The target is an alpha/beta hydrolase fold-3 domain-containing protein from Sclerotiniaceae, possibly a single domain of it.

Target sequence: MSAPVAKSFHMEKVDLSRPKVHTILSQLGEWLPNAKFERDGKVEKCADADLDHYCRPLFDELDIPSKISSQQVRMKYNVIRILSQEPVEFYNSIGEMDLIPILVIGGDPIISNATVDPLQNISQSLIPGTRIHITQDVKISPALYCLILVTY

Starting minibinder sequence: MKTLRELFAEMLEERYPDILKRFESFGMTADDVFDKFYDAIEEINENGELSQDEKFLDIAINLNEYLMFQ

Here is the predicted structure of the unmutated complex.
Amino acid sequence: MSAPVAKSFHMEKVDLSRPKVHTILSQLGEWLPNAKFERDGKVEKCADADLDHYCRPLFDELDIPSKISSQQVRMKYNVIRILSQEPVEFYNSIGEMDLIPILVIGGDPIISNATVDPLQNISQSLIPGTRIHITQDVKISPALYCLILVTY
Amino acid sequence: MKTLRELFAEMLEERYPDILKRFESFGMTADDVFDKFYDAIEEINENGELSQDEKFLDIAINLNEYLMFQ
């Protein structure tokens, strides 16, 4: 067994499937199609002034800080929309990322490790009511809205 | 005395070579990255509340966030 730790892909899934979370995600999913989005590379990022307002109930339920302390812990978030025809590679070399699916628009979106080595390919379905912790580059297939939390 | 451009290139090469390699895959040199992110780099550099290490980290965060969805 010789897989180096730096090359071992690990994806931690946390189940958030309780009724209050599903209600909150459903409310977000009803609003997001009406929200303003702007292209950022291969995805669209939410650029709506009301984003924080609609995300607040989720952050409160998950004990996510509403405001990042600039000096001790850096945490940033956004909501993205992935409508591309091809999987999108997410680059992340200096932080940790949590992905929270909000609304599946179509297909069966998955997240997988960004590797060309088929022996190390790992994938998970992207289903609202889950939170996926990621420490390496990933590929995400369309089509969905999801919340991204990055901690530095 | 090193210029801000020289300090930036040195930081990127020594501390965040994976970020530099990613930009290089798009055909950008360290100088190209400095020019593209000049306003953010200058704003962070002039923040007297930050140590040099904190400035480097904040610059790297800006670069990483740009690269994230490319």

All structures, and the effect of every sequence change, are computed predictions rather than measurements.

## Trial 1: positions 22 and 69

Together, p.Arg22Leu and p.Phe69Leu are predicted to be deleterious relative to the starting design, which remains the template. Leu22 rests against target Tyr91 as arginine does. Leu69 keeps part of phenylalanine's packing but loses target Ile80 and a backbone hydrogen bond with target Lys42. Binder Asp18, Glu65 and Leu67 also lose contacts. Leucine may be too small for position 69, although neither change is tested alone.

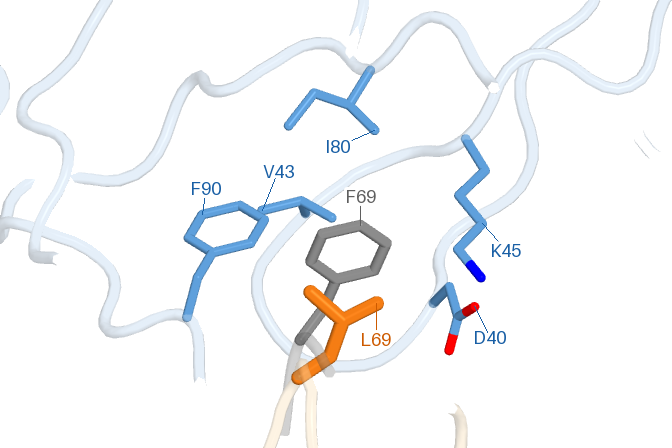
The p.Phe69Leu change beside target Asp40, Val43, Lys45, Ile80 and Phe90, with the old side chain gray, the new one orange and target residues blue. Throughout, dashed lines are the polar contacts of just the one model drawn; the discussion ignores those that don't recur across predictions.

## Trial 2: position 68

With p.Met68Arg, predicted affinity rises, and the variant becomes the template. Like methionine, this helix 4 arginine lies against target Val150 and shares a backbone hydrogen bond with target Tyr91. It adds hydrogen bonds to target Asn92 and Tyr152. These probably outweigh the loss of binder Asn64's bond to Asn92 and binder Glu65's salt bridge with target Lys76.

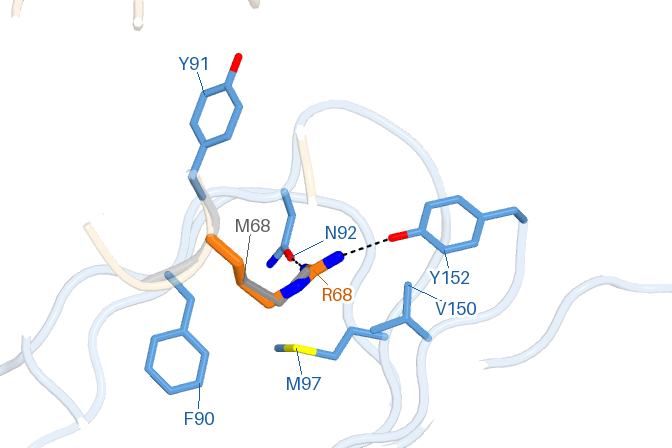
The p.Met68Arg change among target Tyr91, Asn92, Val150 and Tyr152.

## Trial 3: position 58

The change p.Asp58Ser is predicted to be neutral and is not kept. Binder Asp58, in helix 4, forms a salt bridge with target Arg74, whereas serine makes no lasting contact. That charge pair appears to contribute little.

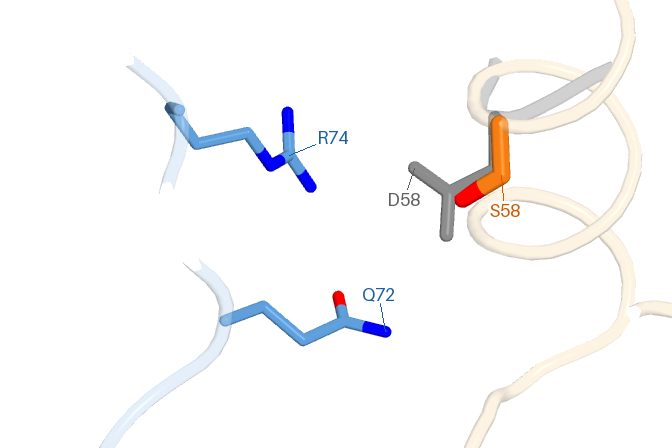
The p.Asp58Ser change near target Gln72 and Arg74.

## Trial 4: positions 19 and 54

Combining p.Ile19Met and p.Glu54Arg leaves predicted affinity about level, so the template stands. In helix 2, Met19 reaches target Ile94, where isoleucine only grazes target Tyr91 and Ser93. Arg54 puts a positive charge close to target Arg74. Better packing and repulsion may cancel, or both may be unimportant.

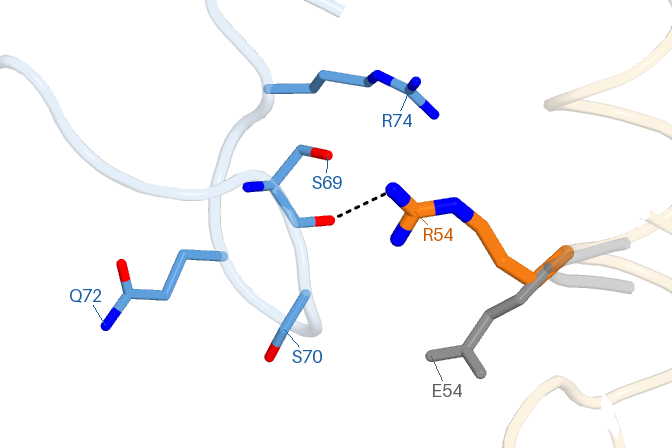
The p.Glu54Arg change near target Ser69, Ser70, Gln72 and Arg74.

## Trial 5: positions 64 and 69

The pair p.Asn64Gln and p.Phe69Tyr is predicted to be beneficial, and both enter the template. One carbon longer than asparagine, Gln64 in helix 4 keeps the hydrogen bond to the target's Ser93 backbone and adds one to that of Ile94. Tyr69, in the terminal loop, preserves the aromatic packing on target Asp40, Val43, Ile80 and Phe90 but loses Lys45. Glutamine's reach is a plausible cause of the gain, though the two effects cannot be separated.

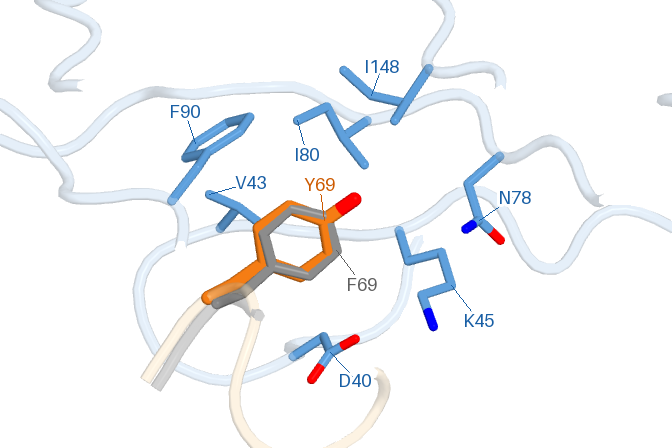
The p.Phe69Tyr change among target Asp40, Val43, Lys45, Ile80 and Phe90.

## Trial 6: position 36

Reversing a charge with p.Lys36Glu is predicted to be harmless. Neither side chain at this helix 3 position engages the target steadily, which fits the outcome. The template keeps lysine.

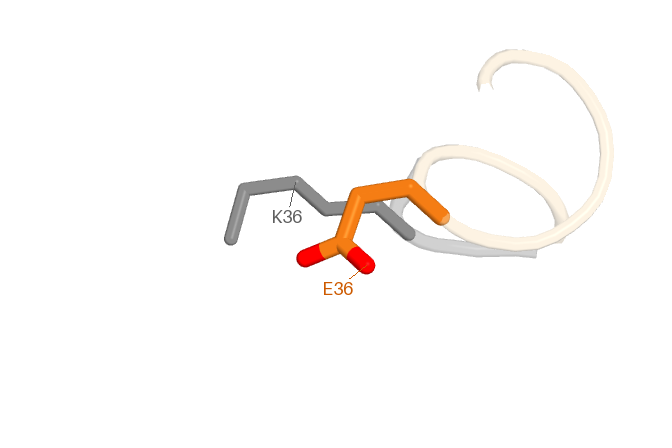
The p.Lys36Glu change, with no target residue close enough to be drawn.

## Trial 7: positions 16 and 67

Predicted affinity falls sharply with p.Tyr16Lys and p.Leu67Lys, and both are discarded. Lys16, in a binder loop, still contacts target Ile94, but Lys67 in helix 4 gives up most of leucine's packing against target Tyr91. Binder Asp18 also loses its backbone hydrogen bond to Tyr91. Charges probably suit these hydrophobic contacts poorly, but either change could be responsible.

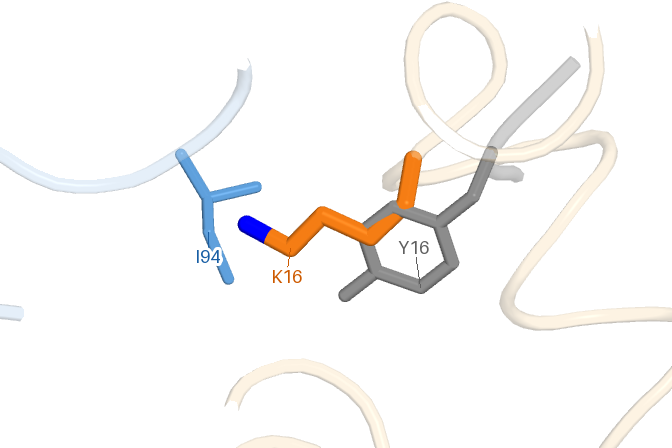
The p.Tyr16Lys change beside target Ile94.

## Trial 8: position 57

The change p.Leu57Phe is predicted to be neutral and is not adopted. Leucine in binder helix 4 lies against target Arg74, while phenylalanine meets target Tyr152 instead. One packing contact seems to substitute for the other.

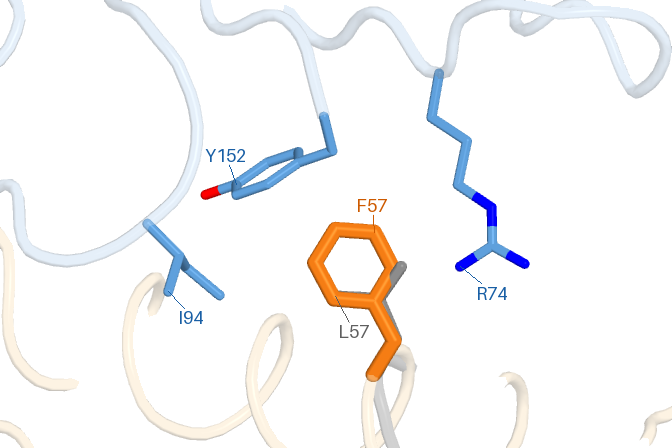
The p.Leu57Phe change near target Arg74, Ile94 and Tyr152.

## Trial 9: positions 68 and 69

Jointly, p.Arg68Ile and p.Tyr69Ile are predicted to be strongly deleterious, and the template is retained. The variant cannot be placed reliably on the target, so its contacts are unknown. Isoleucine offers neither arginine's side-chain hydrogen bonds to target Asn92 and Tyr152 nor tyrosine's broad ring against target Val43, Ile80 and Phe90. Either loss could account for the result.

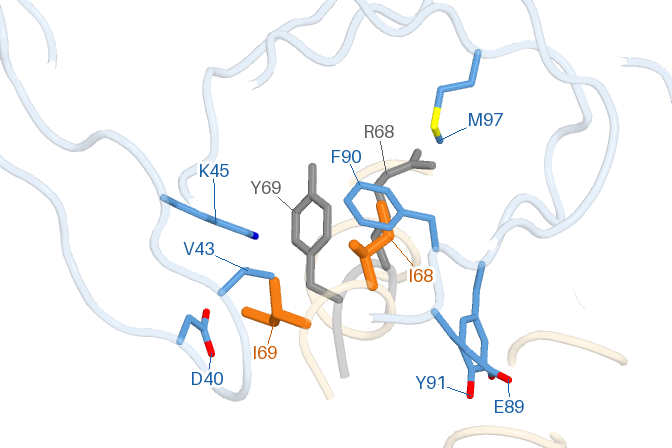
The p.Arg68Ile and p.Tyr69Ile changes near target Val43, Phe90, Tyr91 and Met97.

## Trial 10: position 54

With p.Glu54Gln, predicted affinity is essentially unchanged, and the template keeps glutamate. Both side chains only brush target Arg74, suggesting that this helix 4 position does not need a negative charge.

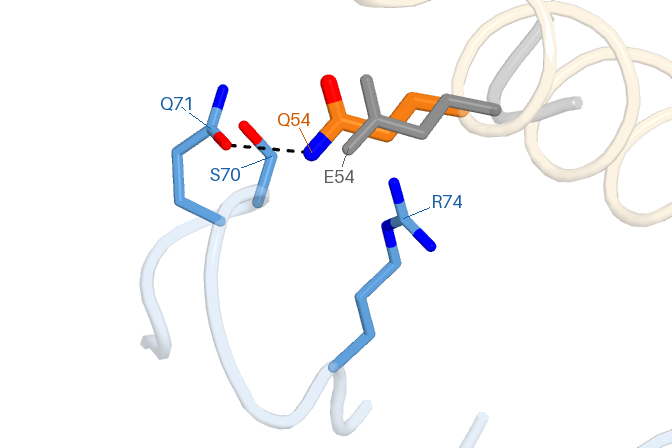
The p.Glu54Gln change near target Ser70, Gln71 and Arg74.

## Trial 11: position 64

The change p.Gln64Tyr is predicted to be harmful and is dropped. The ring sits against target Tyr91, Ile94 and Tyr152, but glutamine's hydrogen bonds to the target backbone at Ser93 and Ile94 disappear. Extra contacts from binder Asp18, Ile61 and Glu65 apparently do not compensate.

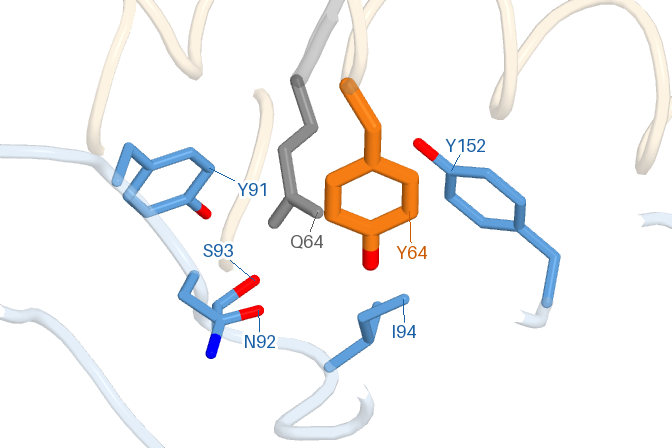
The p.Gln64Tyr change beside target residues Tyr91 to Ile94 and Tyr152.

## Trial 12: position 62

Predicted affinity rises with p.Asn62Ile, which joins the template. Neither residue has a stable target contact, so the effect is presumably indirect. Binder Gln64 gains a hydrogen bond to the target's Tyr91 backbone as binder Arg68 loses one. Gln64 also meets target Tyr152, and binder Glu65 regains its packing on target Lys76. Isoleucine may steady helix 4, but the contacts do not establish this.

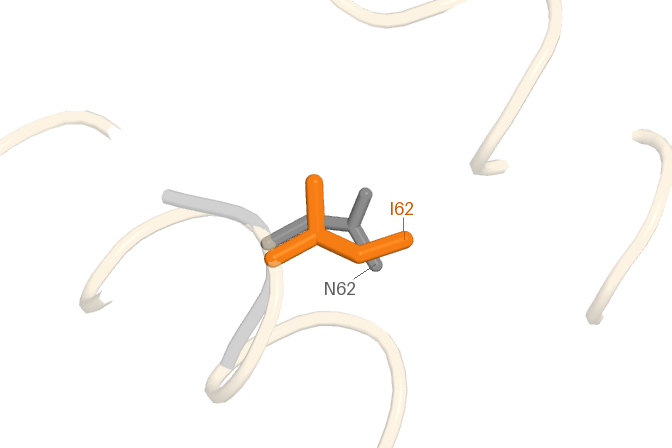
The p.Asn62Ile change, with no target residue near enough to be shown.

## Trial 13: position 58

The change p.Asp58Pro is predicted to be severely deleterious and is not kept. No dependable binding arrangement emerges. Since serine also removes the salt bridge with target Arg74 at no apparent cost, the likelier cause is distortion of helix 4 by proline, which lacks the amide hydrogen needed for helical bonding.

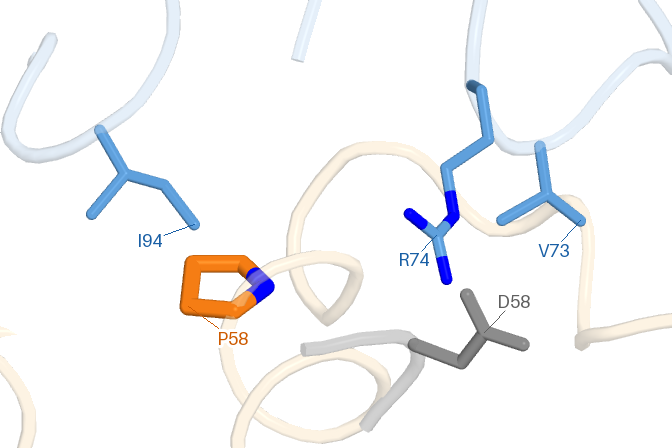
The p.Asp58Pro change laid onto the template's pose, near target Val73, Arg74 and Ile94.

## Trial 14: position 68

With p.Arg68Ala, predicted affinity falls steeply, so arginine stays. Alanine retains the backbone hydrogen bond with target Tyr91 but loses the contacts with target Asn92, Val150 and Tyr152. Binder Gln64 and Glu65 also lose contacts with Tyr152. Alongside the methionine result, this suggests that length matters here and a polar tip adds more.

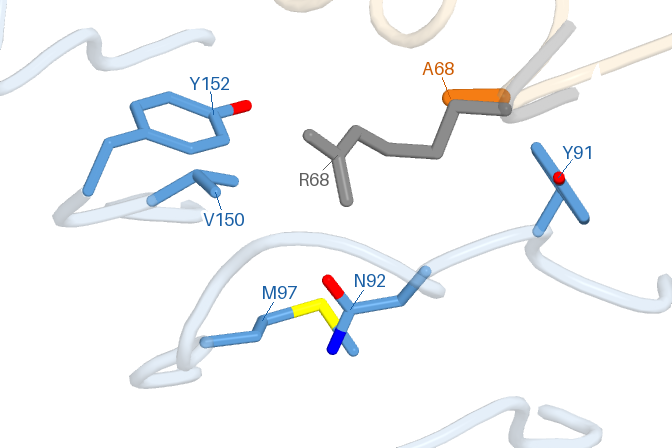
The p.Arg68Ala change among target Tyr91, Asn92, Val150 and Tyr152.

## Trial 15: position 65

The change p.Glu65Asn is predicted to be very harmful, and the template is unchanged. Glutamate in helix 4 lies against target Lys76 and Tyr152 and hydrogen bonds to the latter, while the shorter, uncharged asparagine hardly reaches either. Binder Arg68 also loses its bond to target Asn92. Length, charge or both may be needed.

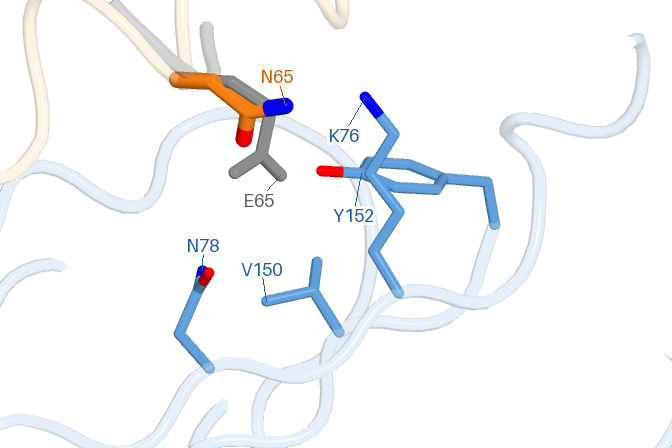
The p.Glu65Asn change near target Lys76, Asn78, Val150 and Tyr152.

## Trial 16: position 54

Predicted affinity falls markedly with p.Glu54Met, which is discarded. The variant's position on the target is uncertain. Binder Glu54 makes only marginal contact with target Arg74, so the contacts do not explain the drop. Glutamine and, in a paired change, arginine are tolerated, hinting at a preference for polar residues.

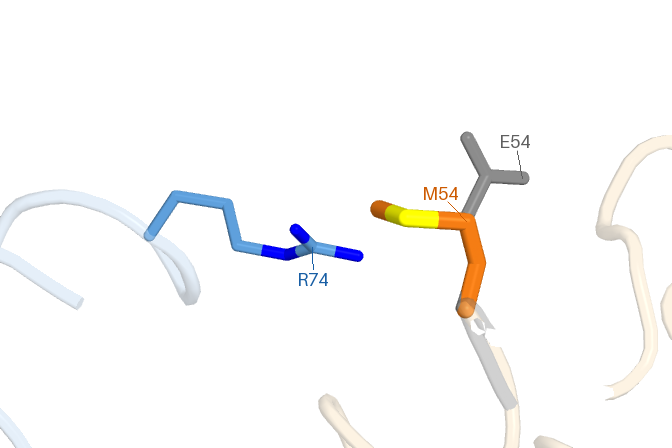
The p.Glu54Met change laid onto the template's pose, near target Arg74.

## Trial 17: position 64

The change p.Gln64Leu is predicted to be strongly deleterious and is not adopted. Leucine still contacts target Tyr91, Ile94 and Tyr152 but cannot form glutamine's hydrogen bonds to the target backbone at Tyr91, Ser93 and Ile94. As with tyrosine, packing seems unable to replace the amide.

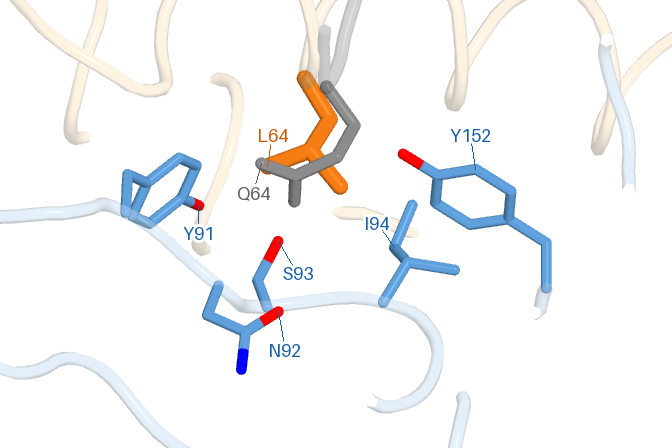
The p.Gln64Leu change beside target residues Tyr91 to Ile94 and Tyr152.

## Final design and target preferences

The best design is the template from trial 12, carrying p.Asn62Ile, p.Asn64Gln, p.Met68Arg and p.Phe69Tyr. Its interface is modelled with confidence, and it is predicted to bind far better than the starting design.

Final sequence: MKTLRELFAEMLEERYPDILKRFESFGMTADDVFDKFYDAIEEINENGELSQDEKFLDIAIILQEYLRYQ

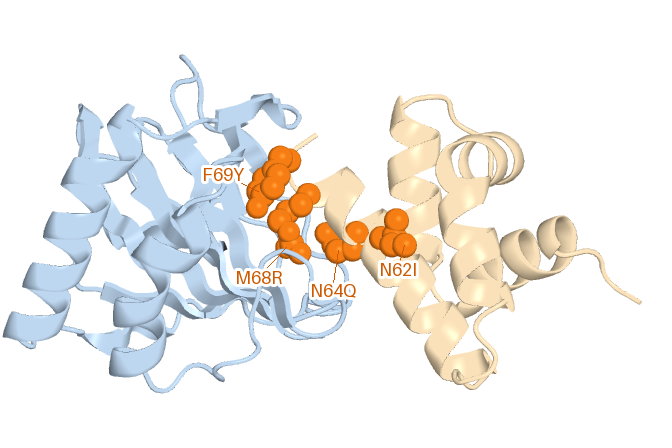
The final complex, with the target pale blue, the binder pale orange and side chains that differ from the start shown as orange spheres.

The predictions favor an interface carried by the end of binder helix 4 and the following loop. Position 64 prefers an amide, glutamine in the best design, that bonds to the backbone of the target's Tyr91 to Ile94 loop. Position 65 favors glutamate against target Lys76 and Tyr152. Position 68 favors arginine, long enough to meet target Val150 and bond to Asn92 and Tyr152.

Paired changes suggest, less firmly, an aromatic ring at binder position 69 against target Val43, Ile80 and Phe90, and hydrophobic residues at 16 and 67 against target Ile94 and Tyr91, respectively. Isoleucine at 62 is favored despite lying outside the interface.

Contacts with target Arg74 appear more forgiving, but the predictions disfavor methionine at binder position 54 and proline at 58. They also argue against leucine or tyrosine at 64, short side chains at 65 or 68, and lysines at 16 and 67 together.